Side-chain replacements in a minibinder against a viral oxygenase

The target is a 2OG-Fe(II) oxygenase from Ormenosvirus, or possibly one domain of it, and the binder is a 65-residue miniprotein. All structures and outcomes here are computed, and none has been tested in the laboratory.

Target sequence: MELWRSNILIDEEQLEEVSSALLSIRDAYDYSRGHFSSYYLDWDRRPEQVFIECYGNILDRVAYDLHMQKDYRFSFWMQIYPMGSLHPTHDHLSQNALYSWVHFTNPIDLRLFYWLDCEGKEHFPAQDKGDFIVFPSWLKHGVLKNTSHNLRSVIAGNVMLETKNDL

Starting binder: MRRRRGELYARVRRGGRYVLVPWSEFKDSEEYKRLLREWFAASAATDSREELIAATQAFIDRIFG

Predicted starting complex, target first:
């Protein structure tokens, strides 16, 4: 179940450099993960300034609305789904995240993103272009196969509590 | 002892004191699984987003303080 939702239209030119760089390596990319993502690239020299400019303010609003402490960090990545690609069911517990979010920048006309309830039933939230949703990081989710010839893409990220959990 | 970058620790009560357990270990514990089932039960019992947020915050506070 989503904790927060909005619709945000972003100028796609702001993301062009990221998408172009990611797509430039597509022929050498290992699709064993079922999708094409900037999460798995070694991007330590590329500032994530574009993502911060696009999402910093909205994530501050999310933190306020969810009553989060100001001591949080967030991460971002772009995911691209060519025809035939998918993402298996997973969660973000291994990333030490409290919340996860998805911005459906180019969802195409297919509702492919789902999360599971406690019985393992798939639920497909609204995911129209511009939809931005926040959900708990422990909620299992995935993406069904893209059967379209169009590239599906989203921006996603985590919200992480600061690691100053002192006693 | 300071935490490493990006690491989280759960607060676990042991013998009357709190002990920090790495999140990577706690998330696989029976205690976490019980708390998770309680969160799912609370989420299923309400249609209120405010109540879901409150239950989620309680879950986070229980684990991380």
């Amino acid at each position: 179940m989503e904790l927060w939702r909005s619709n945000i239209l972003i100028d796609e030119e702001q993301l062009e450099e990221v998408s172009s760089a990611l797509l430039s390596i597509r022929d050498a990319y290992d699709y064993s993960r079922g999708h094409f993502s900037s999460y798995y690239l070694d991007w330590d020299r590329r500032p994530e300034q574009v993502f911060i400019e696009c999402y910093g303010n909205i994530l501050d609003r999310v933190a306020y609305d969810l009553h989060m402490q100001k001591d949080y960090r967030f991460s971002f990545w772009m995911q691209i789904y060519p025809m035939g690609s998918l993402h298996p069911t997973h969660d973000h517990l291994s990333q030490n995240a409290l919340y996860s979010w998805v911005h459906f920048t180019n969802p195409i006309d297919l509702r492919l993103f789902y999360w599971l309830d406690c019985e393992g039933k798939e639920h497909f939230p609204a995911q129209d272009k511009g939809d931005f949703i926040v959900f708990p990081s422990w909620l299992k989710h995935g993406v069904l196969k893209n059967t379209s010839h169009n590239l599906r893409s989203v921006i996603a990220g985590n919200v992480m509590l600061e690691t100053k959990n002192d006693l | 002892m300071r935490r490493r970058r990006g690491e989280l620790y759960a607060r676990v009560r042991r013998g009357g004191r709190y002990v920090l357990v790495p999140w990577s270990e706690f998330k696989d514990s029976e205690e976490y699984k019980r708390l998770l089932r309680e969160w799912f039960a609370a989420s299923a019992a309400t249609d209120s987003r405010e109540e879901l947020i409150a239950a989620t915050q309680a879950f986070i506070d229980r684990i991380f303080g």

The site combines a hydrophobic surface, formed by the target's Leu3, Leu66, Leu98, Pro136 and Trp138, with loops carrying Leu93, Asn96 and Cys118. The starting binder covers it mainly with its second and third helices. Each mutant is made from the running best, initially this starting design, and compared with it.

1. The W39Y, R49Q mutant is predicted to associate about as readily as the running best, which stays. In the binder's second helix, Tyr39 keeps tryptophan's contact with target Trp138 and exchanges Pro136 for Met1. In the third helix, Gln49 gives up a salt bridge to target Glu2 but hydrogen-bonds to the backbone of Glu2 and Leu3. These trades may roughly cancel.

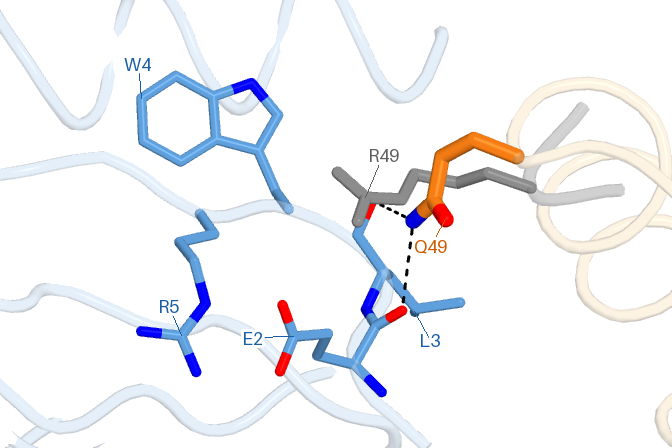
R49Q beside target Glu2, Leu3 and Trp4, with the old side chain gray, the new one orange and target residues blue. Throughout, dashed lines are the polar contacts of just the one model drawn; the discussion ignores those that don't recur across predictions.

2. The E7D, L36M, L52A replacements compromise predicted affinity and are dropped. Binder Leu52 rests against target Met1 and Leu3, which the short alanine hardly reaches. Met36 still meets target Trp138, and position 7 remains peripheral. Lost hydrophobic contact at 52 is a plausible cause, though it is not tested alone.

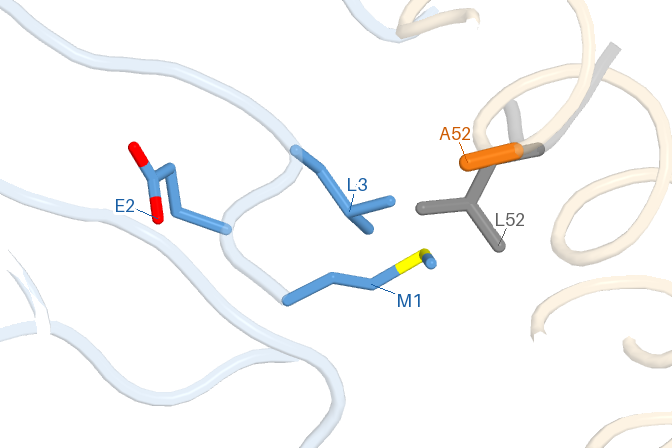
L52A with target Met1, Glu2 and Leu3.

3. The L8F, L20K mutant's affinity is estimated to be close to that of the running best, so it is not kept. The binder shifts, and Phe8, in its second strand, retains leucine's contact with target Asn96 while losing Leu161 and Thr163. Neither residue at binder position 20 touches the target consistently.

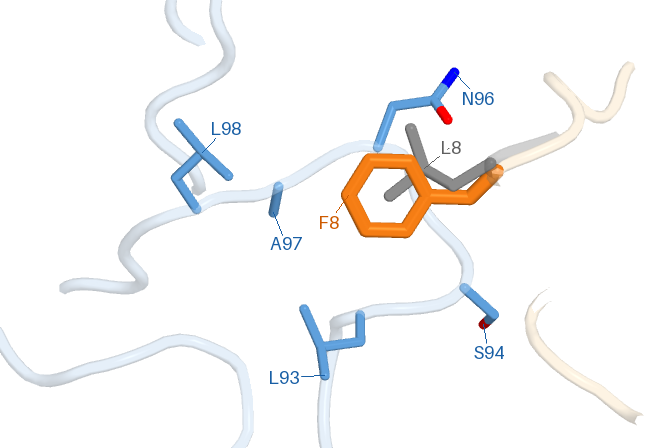
L8F near target Leu93, Asn96 and Leu98, with the old binder overlaid on the new pose.

4. The R3W, S43A, T56N mutant is predicted to associate far more readily and becomes the running best. In the binder's first strand, Arg3 has no lasting target contact. Trp3 lies against the target's Ser94, Asn96 and Lys164, hydrogen-bonds to Asn96, and forms backbone hydrogen bonds with Asn165 and Leu167. Tryptophan suits such a polar surface because it offers both a broad face and a hydrogen-bond donor. In the third helix, Asn56 keeps threonine's contact with target Leu3, adds Pro136 and hydrogen-bonds to Trp138. Position 43 stays off the interface.

As the pose shifts, binder Met1 gains target Asn96, Ala97 and a backbone bond to Asn165, while binder Leu8 leaves Asn96 and Leu161, and binder Trp39 leaves Pro136. Anchoring the first strand probably helps, but Asn56 may share the credit.

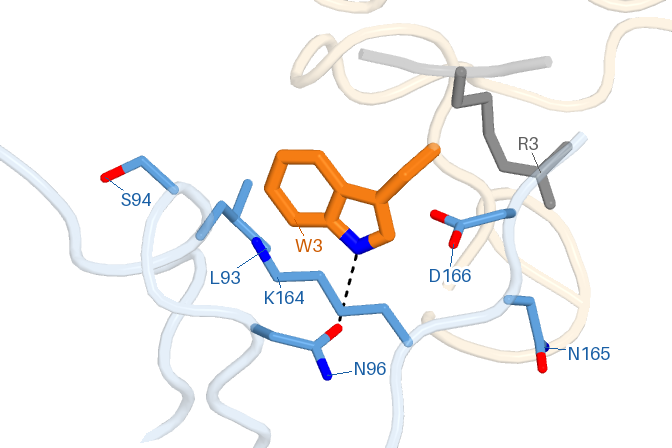
R3W among target Ser94, Asn96, Lys164 and Asn165, with the old binder overlaid on the new pose.

5. The W39Y, R49Q, I60V replacements boost predicted affinity, and all are carried forward. Binder Tyr39 keeps target Trp138 but loses Met1. Gln49 trades arginine's contact with target Trp4 and salt bridge to Asp65 for hydrogen bonds to the Glu2 and Leu3 backbone. Val60 only grazes target Leu98 and Trp138, whereas isoleucine sat firmly against Trp138. The first two replacements were neutral together in mutant 1, so either the valine or the changed background may make the difference.

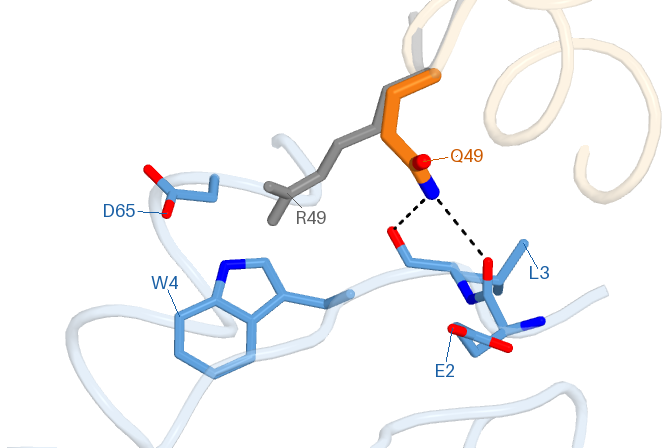
R49Q with target Glu2, Leu3, Trp4 and Asp65.

6. The L52K, Q57K mutant's affinity is estimated to be near that of the running best, which is retained. Binder Lys52 loses most of leucine's contact with target Met1 and Leu3. Lys57, replacing a glutamine that only brushes target Tyr99, hydrogen-bonds to the backbone of Leu66 and His67. Lysine's long reach may be recovering at one position what is lost at the other.

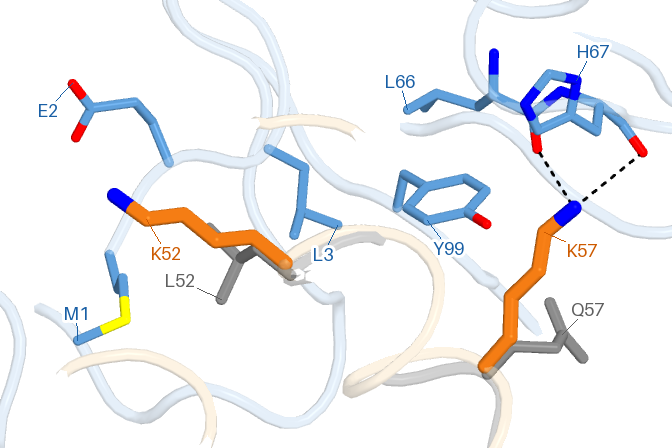
L52K and Q57K with target Met1, Leu3, Leu66, His67 and Tyr99.

7. The M1V, R2K, Q57N mutant is predicted to associate far less readily and is discarded. Binder Met1 lies along target Asn96 and Ala97, but the short, branched valine hardly reaches Asn96. Lys2 loses arginine's faint contact with target Asp166, and Asn57 remains marginal at Tyr99. The clearest change is thus a looser binder N-terminus.

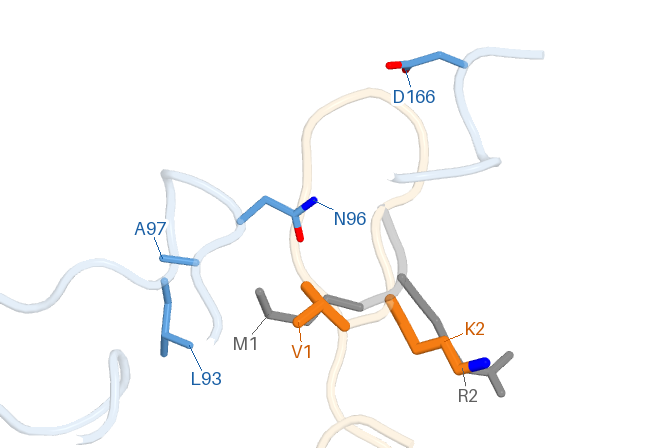
M1V and R2K near target Asn96, Ala97 and Asp166.

8. The M1F, L8I, E50L replacements severely compromise predicted affinity and are not adopted. Binder Phe1 extends methionine's contacts to target Leu93 and Leu98, and Ile8 keeps Leu93. In the third helix, Leu50 cannot make glutamate's hydrogen bond to target His67. That loss may matter, or a rigid ring may fit position 1 poorly. Touching more residues does not guarantee a better design.

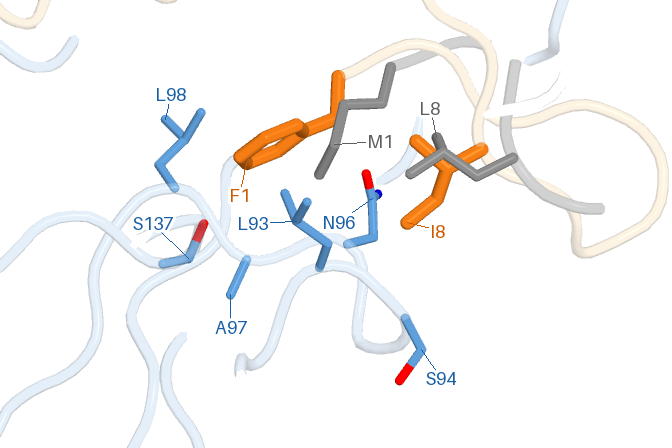
M1F and L8I with target Leu93, Asn96, Ala97 and Leu98.

9. The R2H, L36I, F64A mutant's affinity is estimated to be far lower, and the running best stands. The mutant cannot be placed reliably, so only the old contacts are informative: binder Leu36 meets target Cys118 and Trp138, Phe64 meets Leu93, and Arg2 skims Asp166. Removing the ring at 64 or putting a β-branched residue into the helix at 36 could each do harm.

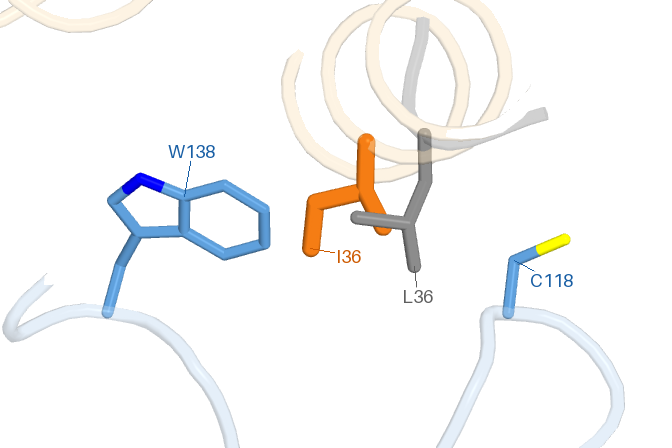
L36I beside target Cys118 and Trp138.

10. The R37Y, V60A, F64I mutant is predicted to associate much less readily and is set aside. Binder Tyr37 keeps target Cys118 and Ile64 keeps Leu93, while Ala60 loses valine's light touch on Trp138. Elsewhere, binder Trp3 loses its packing and hydrogen bond with target Asn96, and binder Leu8 moves from Leu93 to Ser94. New bonds from binder Met1 to Asn96 and from Trp3 to the Ser94 backbone apparently do not compensate. Shrinking the third helix's side chains may unsettle the first strand.

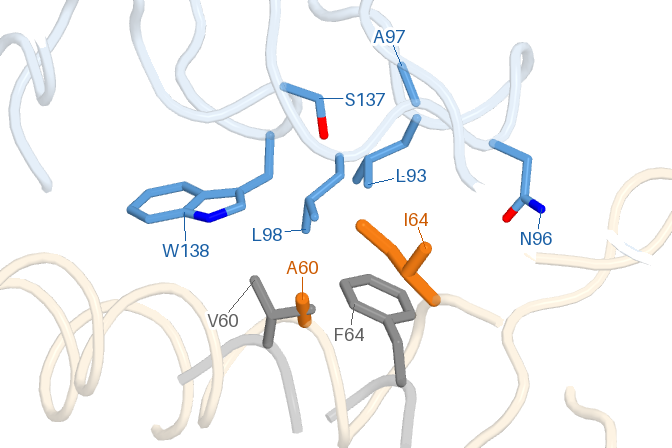
F64I and V60A with target Leu93, Leu98 and Trp138.

11. The F40E, Q49R replacements lower predicted affinity and are dropped. Phe40, in the binder's second helix, spans target Asp117, Cys118, Trp138 and Leu139. Glutamate keeps Asp117 and Cys118 and bonds to the Cys118 backbone, but abandons Trp138 and Leu139. Binder Arg49 exchanges glutamine's backbone bonds for contact with target Trp4. Although binder Lys33 and Arg37 gain salt bridges to target Glu119, exposed ion pairs often repay little of a lost aromatic contact.

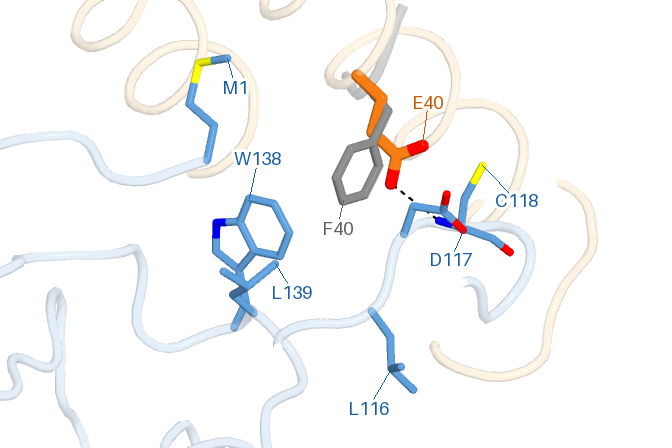
F40E among target Asp117, Cys118, Trp138 and Leu139.

12. The W3K, L36W mutant's affinity is estimated to be far below that of the running best, which stays. Binder Lys3 still touches target Asn96 but loses tryptophan's hydrogen bond to it and the Ser94 contact. Trp36 adds target Trp115 and Asp117 to leucine's partners, yet binder Phe40 loses Trp138, perhaps crowded out by its larger neighbor. Either disturbance could explain the decline.

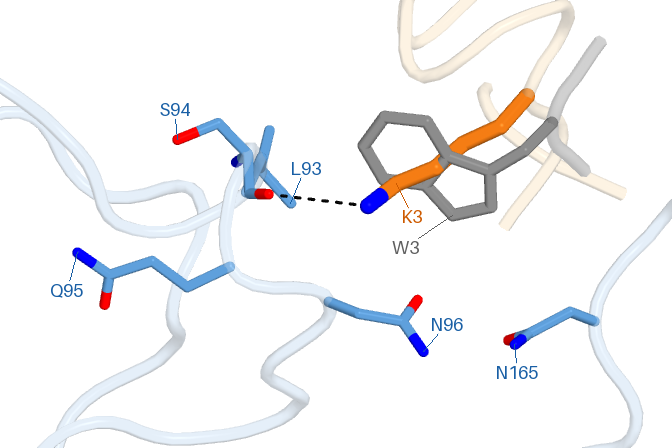
W3K beside target Ser94, Asn96 and Asn165.

13. The Y9L, Q49R mutant is predicted to associate more readily and becomes the running best. In the binder's second strand, Leu9 brushes target Leu167, where tyrosine had no persistent contact. Arg49, the starting residue restored, rests on target Leu3 and gives up glutamine's backbone bonds. These small changes do not explain the gain. Because Q49R appears both here and in mutant 11, F40E looks the likelier cause of that earlier decline.

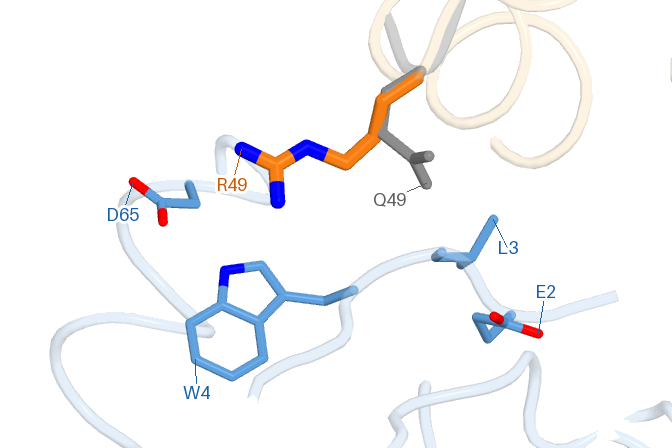
Q49R with target Glu2, Leu3, Trp4 and Asp65.

14. The R2H, L20Y, F40K replacements sharply reduce predicted affinity and are discarded. No dependable binding geometry emerges. In the running best, binder Arg2 lies against target Leu167, Leu20 grazes it, and Phe40 covers Asp117, Cys118 and Trp138. Mutants with either charge at 40 have now fared poorly, suggesting a need for the ring, although R2H also appeared in mutant 9 and may contribute.

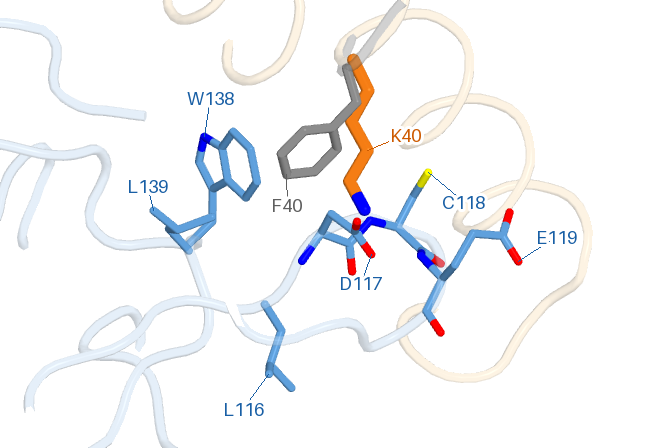
F40K near target Asp117, Cys118 and Trp138, with the mutant overlaid on the earlier design's pose.

15. The W3S, R37M, F59V mutant's affinity is estimated to be much lower, and it is not kept. Its position on the target is uncertain. Serine is too small to reproduce binder Trp3's spread across target Ser94, Asn96 and Lys164. The mutant also replaces Phe59, a third-helix partner of target Trp138, and Arg37, which touches Cys118. Losing rings from separate parts of the interface is the likely cost.

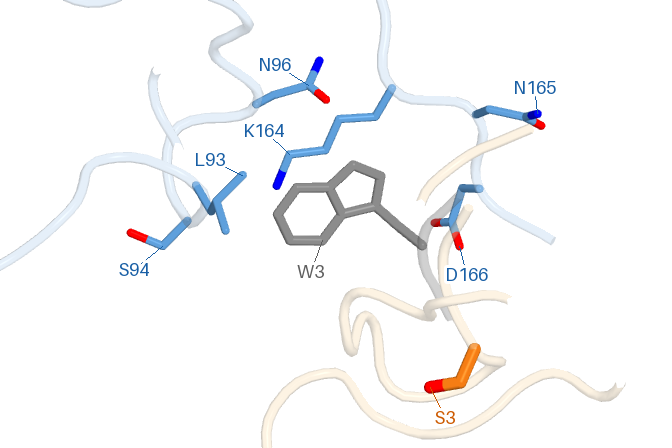
W3S near target Ser94, Asn96 and Lys164, with the mutant overlaid on the earlier design's pose.

16. The A43G, Q57F, F59N mutant is predicted to associate far less readily, leaving the running best in place. Binder Asn59 loses phenylalanine's contact with target Trp138, and Phe57 loses glutamine's slight touch on Tyr99. Gly43 grazes target Met1, but glycine tends to weaken helices. Binder Tyr32 and Leu35 now engage target Trp138, while binder Met1 and Trp3 lose interactions with Asn96. The interface seems to rearrange at the first strand's expense.

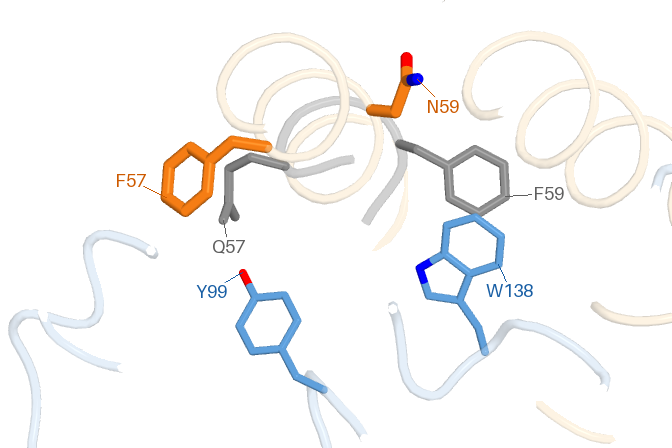
F59N and Q57F with target Tyr99 and Trp138.

17. The L9F, Y39N, F64K replacements greatly compromise predicted affinity and are dropped. The mutant yields no trustworthy complex. It swaps binder Tyr39, against target Trp138, and Phe64, against Leu93, for polar side chains less suited to those hydrophobic partners. It also enlarges position 9 beside target Leu167. The individual effects cannot be separated.

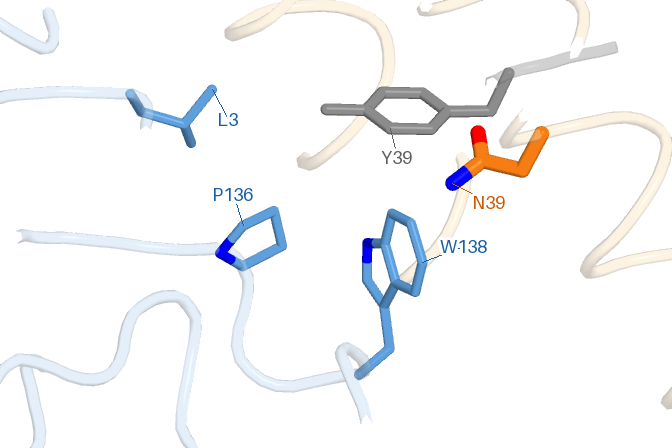
Y39N with target Leu3, Pro136 and Trp138.

The best design overall is mutant 13, which carries R3W, Y9L, W39Y, S43A, T56N and I60V relative to the start. It is predicted to bind far better than the starting binder, with a confidently modelled interface.

Final binder: MRWRRGELLARVRRGGRYVLVPWSEFKDSEEYKRLLREYFAAAAATDSREELIAANQAFVDRIFG

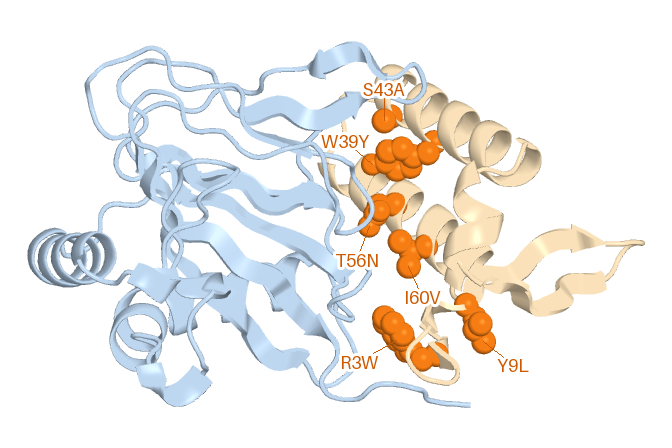
The whole final complex, with the target pale blue, the binder pale orange and side chains that differ from the start as orange spheres.

The predictions favor a binder that surrounds target Trp138 while holding the loop around Asn96, though every preference is inferred from replacements made in groups. Around Trp138, they favor leucine at binder position 36, tyrosine or tryptophan at 39, phenylalanine at 40 and 59, and a hydrogen-bonding asparagine at 56. At the loop, they favor tryptophan at binder position 3, preceded by methionine and arginine, with Phe64 joining Leu8 and Trp23 against target Leu93. Binder Glu50 supplies a hydrogen bond to target His67, and Leu52 covers target Met1 and Leu3. Binder position 49 accepts arginine or glutamine, and 60 accepts valine or isoleucine.

The changes to avoid, on these predictions, are small or charged substitutes for the interface aromatics, extra bulk at 36, alanine at 52 or 60, and anything that loosens the binder's first strand from target Asn96.